User: What is the target, and where does the antibody sit on it?

Expert: It is Cas6, a CRISPR-associated endoribonuclease from Clostridioides difficile. The site spans a helix, the loop after it and neighbouring strands.

User: Here is the target: MHKEHEIKENGVIFKTMSPIIVKNKEGKYLDVEDSNYIECLNYIANLTLESIRGSGLRKPLEFIPLNFKKRVLKEKIRGFKEREFYYINAYAGTFFLKGDMEDLNALYKMGIGYRRTENAGMVDILK

And the starting antibody Fv: VH: QVQLQQPGAELVKPGASVKLSCKASGYSFDFTLMHWVKQRPGHGLEWIGEIYTYRGTANYNEKIQKKATLTADKSSSTAFMQLSSLTSEDSAVYYCARPVGSHYMGVWGAGTTVTVSS VL: DILLTQSPAILSVSPGERVSFSCRASQSVRLFLHWYQQRTNGSPRLLIKYTTQSVSGIPSRFSGSGSGTDFTLSINSVESEDIANYYCQQSLGDRVTFGSGTKLEIK

Folding the sequences together gives this model.
């Protein structure tokens, strides 16, 4: 890690470098206005941290959208019918994230939300 | 959808303890806070504390930390507050409340009225 | 802990008037200030979150403004159903605090 910044507070303003994808347990891709968006964001962040460091979030994340806009992604359905598509609600822009400093730093490095291995959910610090 | 169920009333004697319950339904219990708020008759809202249900870790109002103990049972989606060494000053309505994903209290229980009398 | 001071303790207005509730914090809470309504014998309900954000199911006549240490809840045309106590709450500090409340009365 060569990155010059370390988050030293329990809150940070992030800018997305790629759209953030959040879905619920039923597989629905959520809009930021959905009542369970932040809960599901916390769920995937917790799994991300468990996977990487063996322990999940130290405290819940608090999320405030600032300039955070919908970016609908078009996805091809694999393996059944090649020409069918589905659409993914994703969001890009700026937002405030409050939480434990160690959690925030880990998420900064790993990304937020689903499909991080496909480069979704990458963020940079705006302060 | 999201509901918090609390018993309506508890009558207890001075010096006793009581364990209040708050059962959640309609959402995942594991990754949220549950807040507890006290309101004496004719008084405002007093925050008692919060519990992070995933870890079972609590954060308390310092004035009442020795009075209350917060716990949670994930398997039953129920949060608990035990109040000990009760006095008449503990007669109040006790609310549980939870955020919709953060630290504001978007969903409130109906409250449990605790009456401490001999 | 962050002290929230609400003033005045009682507001008395006529139906249809605009009313404003004041909440002042002892130190900056940035945007982490929320407003609740509590009718007699009822549970509190969330009106405004994060200073200005609307809440589903809350009438549009309710709005919030401010930042830092000074915050305002406004009702642009008071209705009789708005008779209640109103509380501010901050969530920036390690511990939540509530304001002392303002009672709204309708003449």

How should I read the results?

Expert: Every structure and outcome is computed by a prediction model, not measured in an assay. Numbering runs sequentially along each chain. Antibody residues are marked heavy or light, and unmarked ones are the target's. Each round modifies the reference, the best design so far, and is compared with it.

User: What does heavy Tyr52→Thr + heavy Ser102→Arg + light Ser91→Asn do?

Expert: Heavy Tyr52 rests on Arg58, Lys59 and Pro60, heavy Ser102 meets Glu62, and light Ser91's backbone hydrogen-bonds to Lys98. The variant comes out behind in the prediction, with no reliable placement. Losing the ring against the loop may matter, but no replacement is isolated.

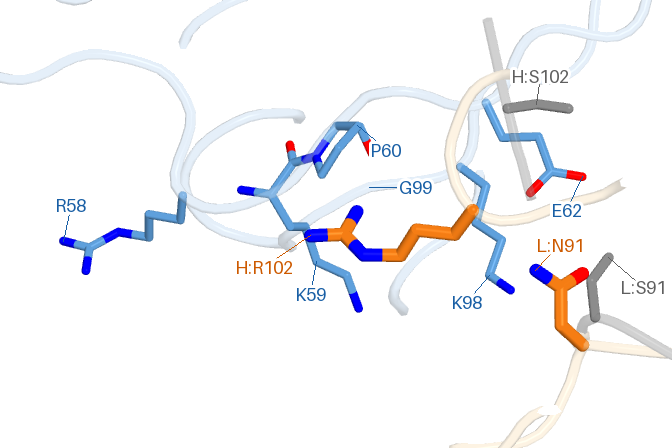
Heavy Ser102→Arg and light Ser91→Asn overlaid on the earlier pose near Glu62 and Lys98, with old side chains gray, new ones orange and target residues blue. Dashes in these pictures mark polar contacts in a single prediction; the text counts only contacts that most of the models share.

User: And heavy Leu33→Phe?

Expert: The leucine, in CDR-H1, lies against Pro60. The prediction comes out level, so the reference stays. Phenylalanine also reaches Lys59, suggesting spare room but little reward for filling it.

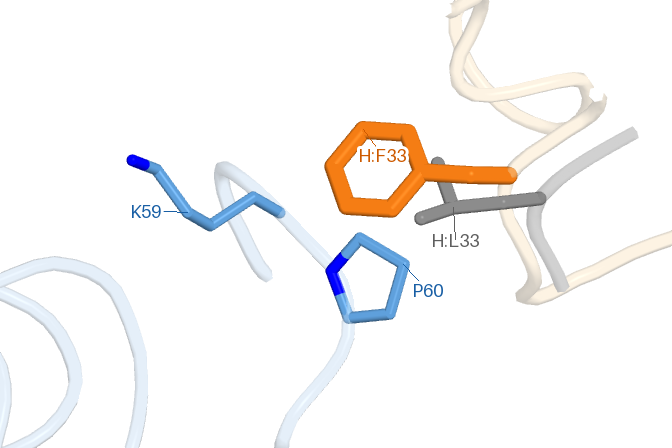
Heavy Leu33→Phe beside Lys59 and Pro60.

User: What about heavy Thr32→Val?

Expert: This threonine only grazes Pro60. Valine comes out ahead in the prediction and becomes the reference. It too only grazes Pro60, so its own contacts don't explain the gain. Elsewhere, heavy Tyr104 takes over from heavy His103 against Glu62, and heavy Arg55 leaves the like-charged Arg53, possibly easing repulsion.

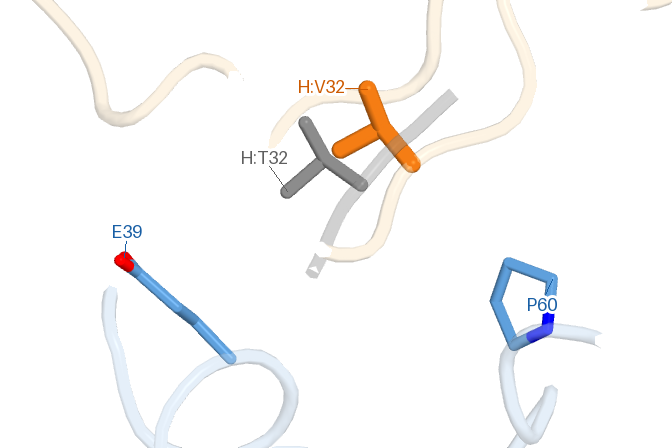
Heavy Thr32→Val with Glu39 and Pro60.

User: How does heavy Tyr104→Lys + light Tyr50→Ile + light Leu92→Ala fare?

Expert: Heavy Tyr104 leans on Glu62, light Tyr50 hydrogen-bonds to Glu62 and touches Ile64, and light Leu92's backbone bonds to Asn10. The combination falls behind in the prediction. The lysine forms a salt bridge with Glu62, the isoleucine keeps only Ile64, and the alanine's backbone bonds to Lys98. The bridge may not repay the lost tyrosine contacts.

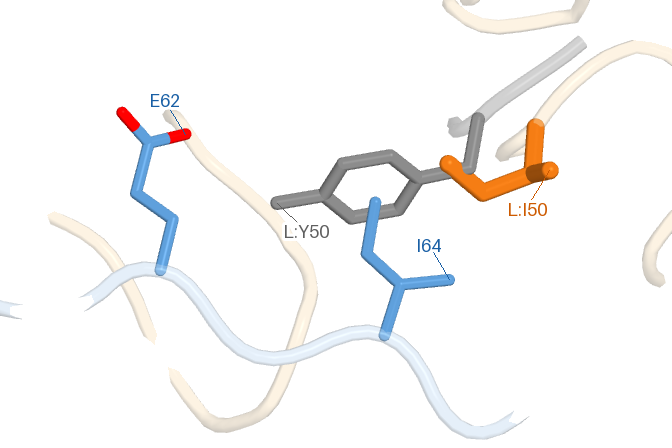
Light Tyr50→Ile beside Glu62 and Ile64.

User: And heavy Tyr52→Phe + heavy Ser102→Asn + light Leu31→Phe?

Expert: Heavy Tyr52 covers Arg58 through Pro60, heavy Ser102 now brushes Ile38, and light Leu31 touches Phe96. The prediction puts this set ahead, making it the reference. Heavy Phe52 adds Leu57, light Phe31 adds Ile64, and heavy Asn102 stays marginal. Broader nonpolar contact probably helps, though the credit cannot be divided.

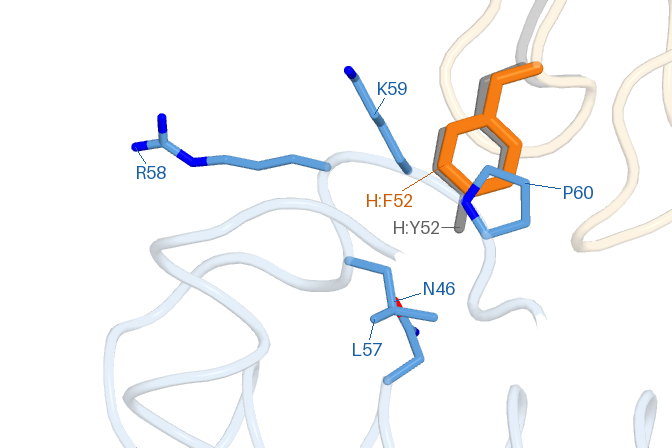
Heavy Tyr52→Phe against Leu57, Arg58, Lys59 and Pro60.

User: What happens with heavy Leu33→Arg + light Phe31→Ala + light Tyr50→Arg?

Expert: The old residues contact Pro60, the Ile64/Phe96 patch and Glu62/Ile64, respectively. This comes out far behind in the prediction, and its pose is uncertain. Plausible causes are stripping two rings from the strands and putting positive charge near Lys59.

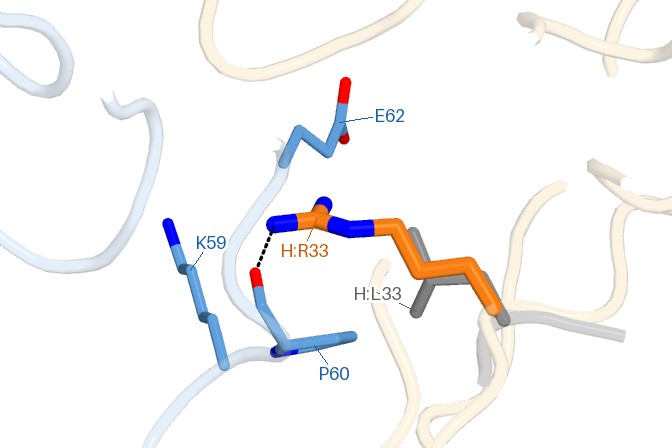
Heavy Leu33→Arg near Lys59, Pro60 and Glu62.

User: And heavy Phe52→His + heavy Asn102→His + light Arg30→Ile?

Expert: Heavy Phe52 spans Leu57 through Pro60, heavy Asn102 skims Ile38 and Phe63, and light Arg30 lies on Phe96. The variant lands far behind in the prediction, without a dependable pose. A smaller, more polar ring may suit the loop poorly, but the other replacements could be responsible.

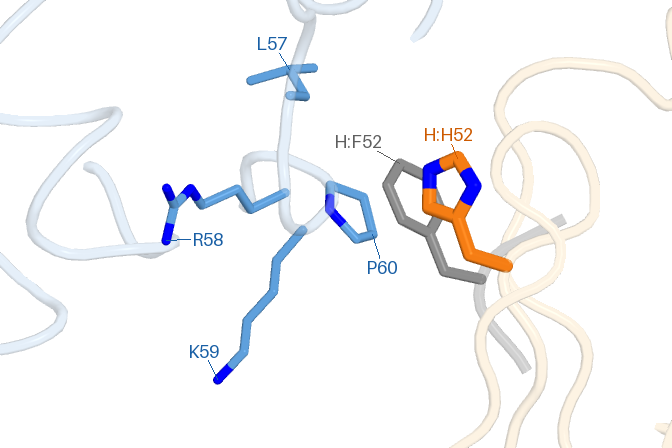
Heavy Phe52→His overlaid on the earlier pose, beside Leu57 through Pro60.

User: What about heavy Phe31→Tyr?

Expert: The ring sits on the helix at Asn42, Tyr43 and Asn46. The two designs come out even in the prediction, and the reference stands. Tyrosine keeps those contacts and hydrogen-bonds to Asn46, perhaps only offsetting the cost of taking its hydroxyl out of water.

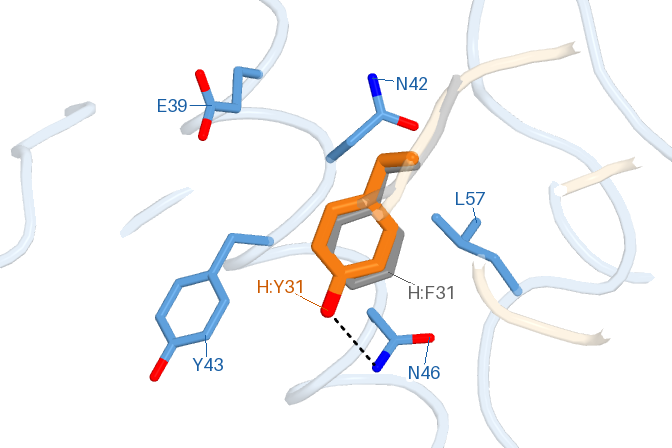
Heavy Phe31→Tyr beside Asn42, Tyr43 and Asn46.

User: And heavy Phe31→Tyr + heavy Phe52→Tyr + heavy Tyr104→Val?

Expert: These touch the helix, the Leu57 loop and Glu62, respectively. Together they come out far behind in the prediction. Heavy Tyr31 loses Asn42, heavy Tyr52 loses Leu57, and heavy Val104 has no lasting contact. Since the first replacement is neutral alone, suspicion falls on the other two.

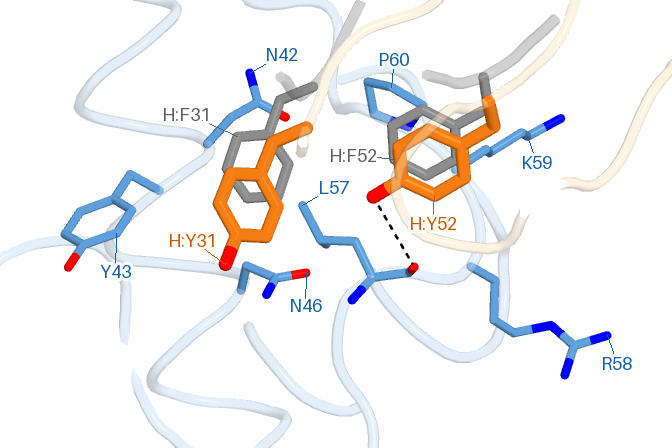
Heavy Phe52→Tyr and heavy Phe31→Tyr with Tyr43, Asn46 and Leu57 through Pro60.

User: What does heavy Ser28→Asn + light Arg30→Trp + light Phe32→Trp give?

Expert: Heavy Ser28 hydrogen-bonds to Glu39, light Arg30 touches Phe96, and light Phe32 nestles among Glu62, Ile64, Phe96 and Lys98. The prediction leaves this variant far behind and cannot place it with confidence. Two tryptophans may crowd the strand surface.

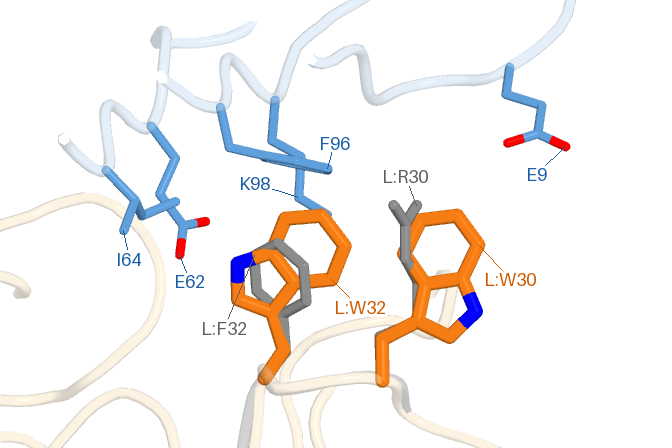
Light Phe32→Trp and light Arg30→Trp overlaid on the earlier pose, near Ile64, Phe96 and Lys98.

User: And heavy Ser28→Asn + heavy Phe29→Asn + light Ser91→Asn?

Expert: Heavy Ser28 bonds to Glu39, heavy Phe29 has no stable target contact, and light Ser91's backbone bonds to Lys98. This comes out ahead in the prediction and is the new reference. Heavy Asn28 hydrogen-bonds to Ser35's backbone, light Asn91 adds a bond to Glu62, and heavy Asn29 makes no stable contact. Heavy Tyr27 gains Asn36 and heavy Asp30 a salt bridge with Lys25, while heavy Phe31 leaves the helix. The new polar network may outweigh that loss. Two of these replacements also appear in losing rounds, so context matters.

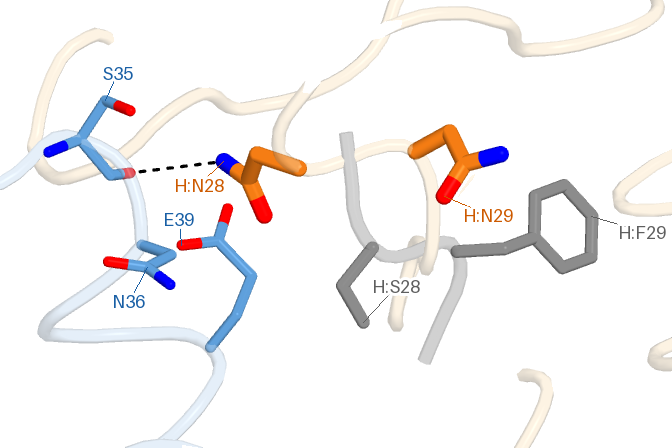
Heavy Ser28→Asn and heavy Phe29→Asn near Ser35, Asn36 and Glu39, with the old binder overlaid on the new pose.

User: What about heavy Phe31→Tyr + heavy Leu33→Phe + heavy Thr53→Pro?

Expert: Of these, only heavy Leu33 holds a steady contact, with Pro60. The result is level in the prediction, leaving the reference in place. Heavy Tyr31 regains the helix and heavy Phe33 keeps Pro60, but heavy Asn28 and heavy Asp30 lose their partners. It looks like an even trade.

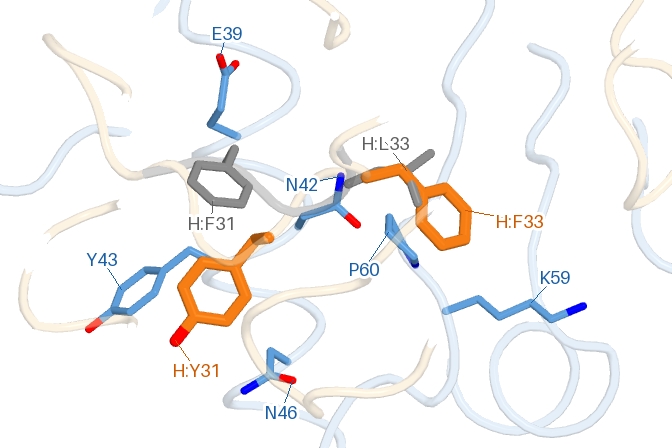
Heavy Phe31→Tyr and heavy Leu33→Phe near Tyr43, Asn46 and Pro60, with the old binder overlaid on the new pose.

User: And heavy Gly101→Phe?

Expert: This CDR-H3 glycine hydrogen-bonds through its backbone to Ser35 and Glu39. Phenylalanine comes out behind in the prediction. It touches Ser35, but those bonds vanish, as do heavy Tyr27's contacts with Asn36 and heavy Tyr104's with Glu62. The bulk probably prevents close backbone approach.

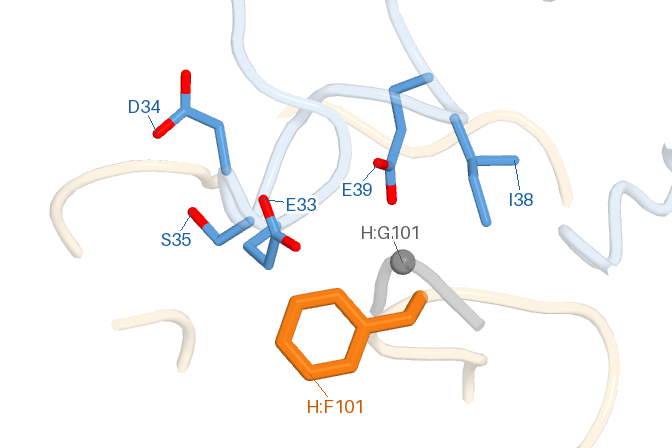
Heavy Gly101→Phe near Ser35, Ile38 and Glu39.

User: What about heavy Phe31→Tyr + heavy Leu33→Phe + heavy Gly101→Phe?

Expert: Heavy Phe31 is off the target, heavy Leu33 touches Pro60, and heavy Gly101 bonds to Ser35 and Glu39. The prediction is about even, so the reference holds. The backbone bonds disappear again, but the pose shifts, with heavy Tyr31 meeting the helix and Leu57, and heavy Phe33 adding Lys59. These contacts may compensate.

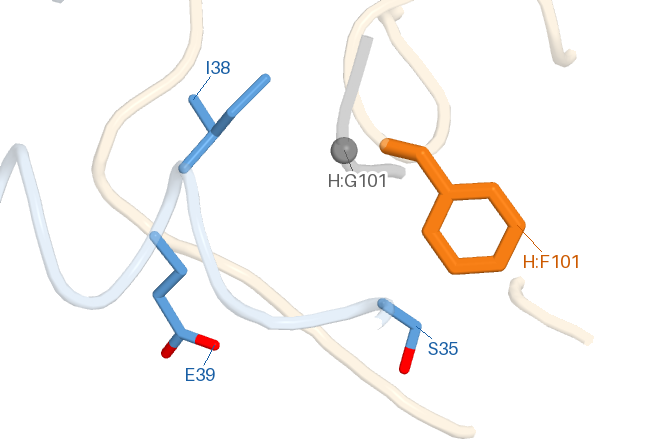
Heavy Gly101→Phe with Ser35, Ile38 and Glu39.

User: Which design is best overall?

Expert: The one carrying heavy Ser28→Asn + heavy Phe29→Asn + heavy Thr32→Val + heavy Tyr52→Phe + heavy Ser102→Asn + light Leu31→Phe + light Ser91→Asn. It comes out far ahead of the start in the prediction, with a confidently modelled interface.

Its sequence is: VH: QVQLQQPGAELVKPGASVKLSCKASGYNNDFVLMHWVKQRPGHGLEWIGEIFTYRGTANYNEKIQKKATLTADKSSSTAFMQLSSLTSEDSAVYYCARPVGNHYMGVWGAGTTVTVSS VL: DILLTQSPAILSVSPGERVSFSCRASQSVRFFLHWYQQRTNGSPRLLIKYTTQSVSGIPSRFSGSGSGTDFTLSINSVESEDIANYYCQQNLGDRVTFGSGTKLEIK

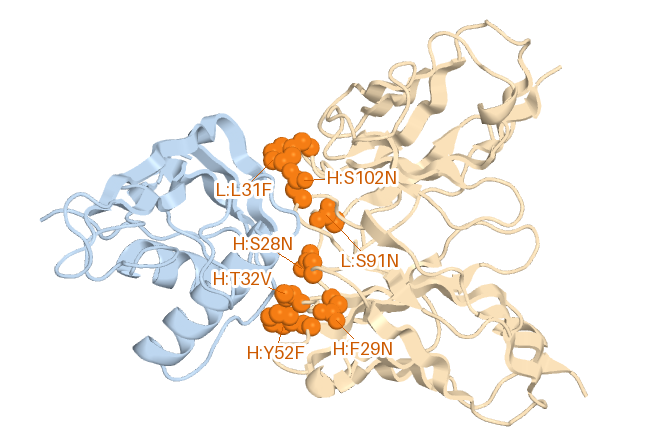
The final complex, with the target pale blue, the binder pale orange and side chains that differ from the start as orange spheres.

User: So what does this target want from a binder?

Expert: The predictions favor aromatic coverage: heavy Phe52 on Leu57 through Pro60, heavy Tyr54 on the helix, light Phe31 and light Phe32 on Ile64 and Phe96, and heavy Tyr104 and light Tyr50 at Glu62. They favor valine over threonine at heavy 32 and accept leucine or phenylalanine at heavy 33.

The best model also pairs heavy Tyr27 and heavy Asn28 with Asn36 and Ser35, and light Asn91 with Glu62. Salt bridges join heavy Asp30 to Lys25, heavy Arg98 to Glu39 and light Asp94 to Lys59.

The predictions disfavor bulk at heavy 101 without compensating changes. On weaker evidence, since these replacements come in groups, they also disfavor removing the contacting rings at heavy 104, light 31 or light 50, smaller polar residues at heavy 52, arginine at heavy 33, and paired tryptophans at light 30 and 32.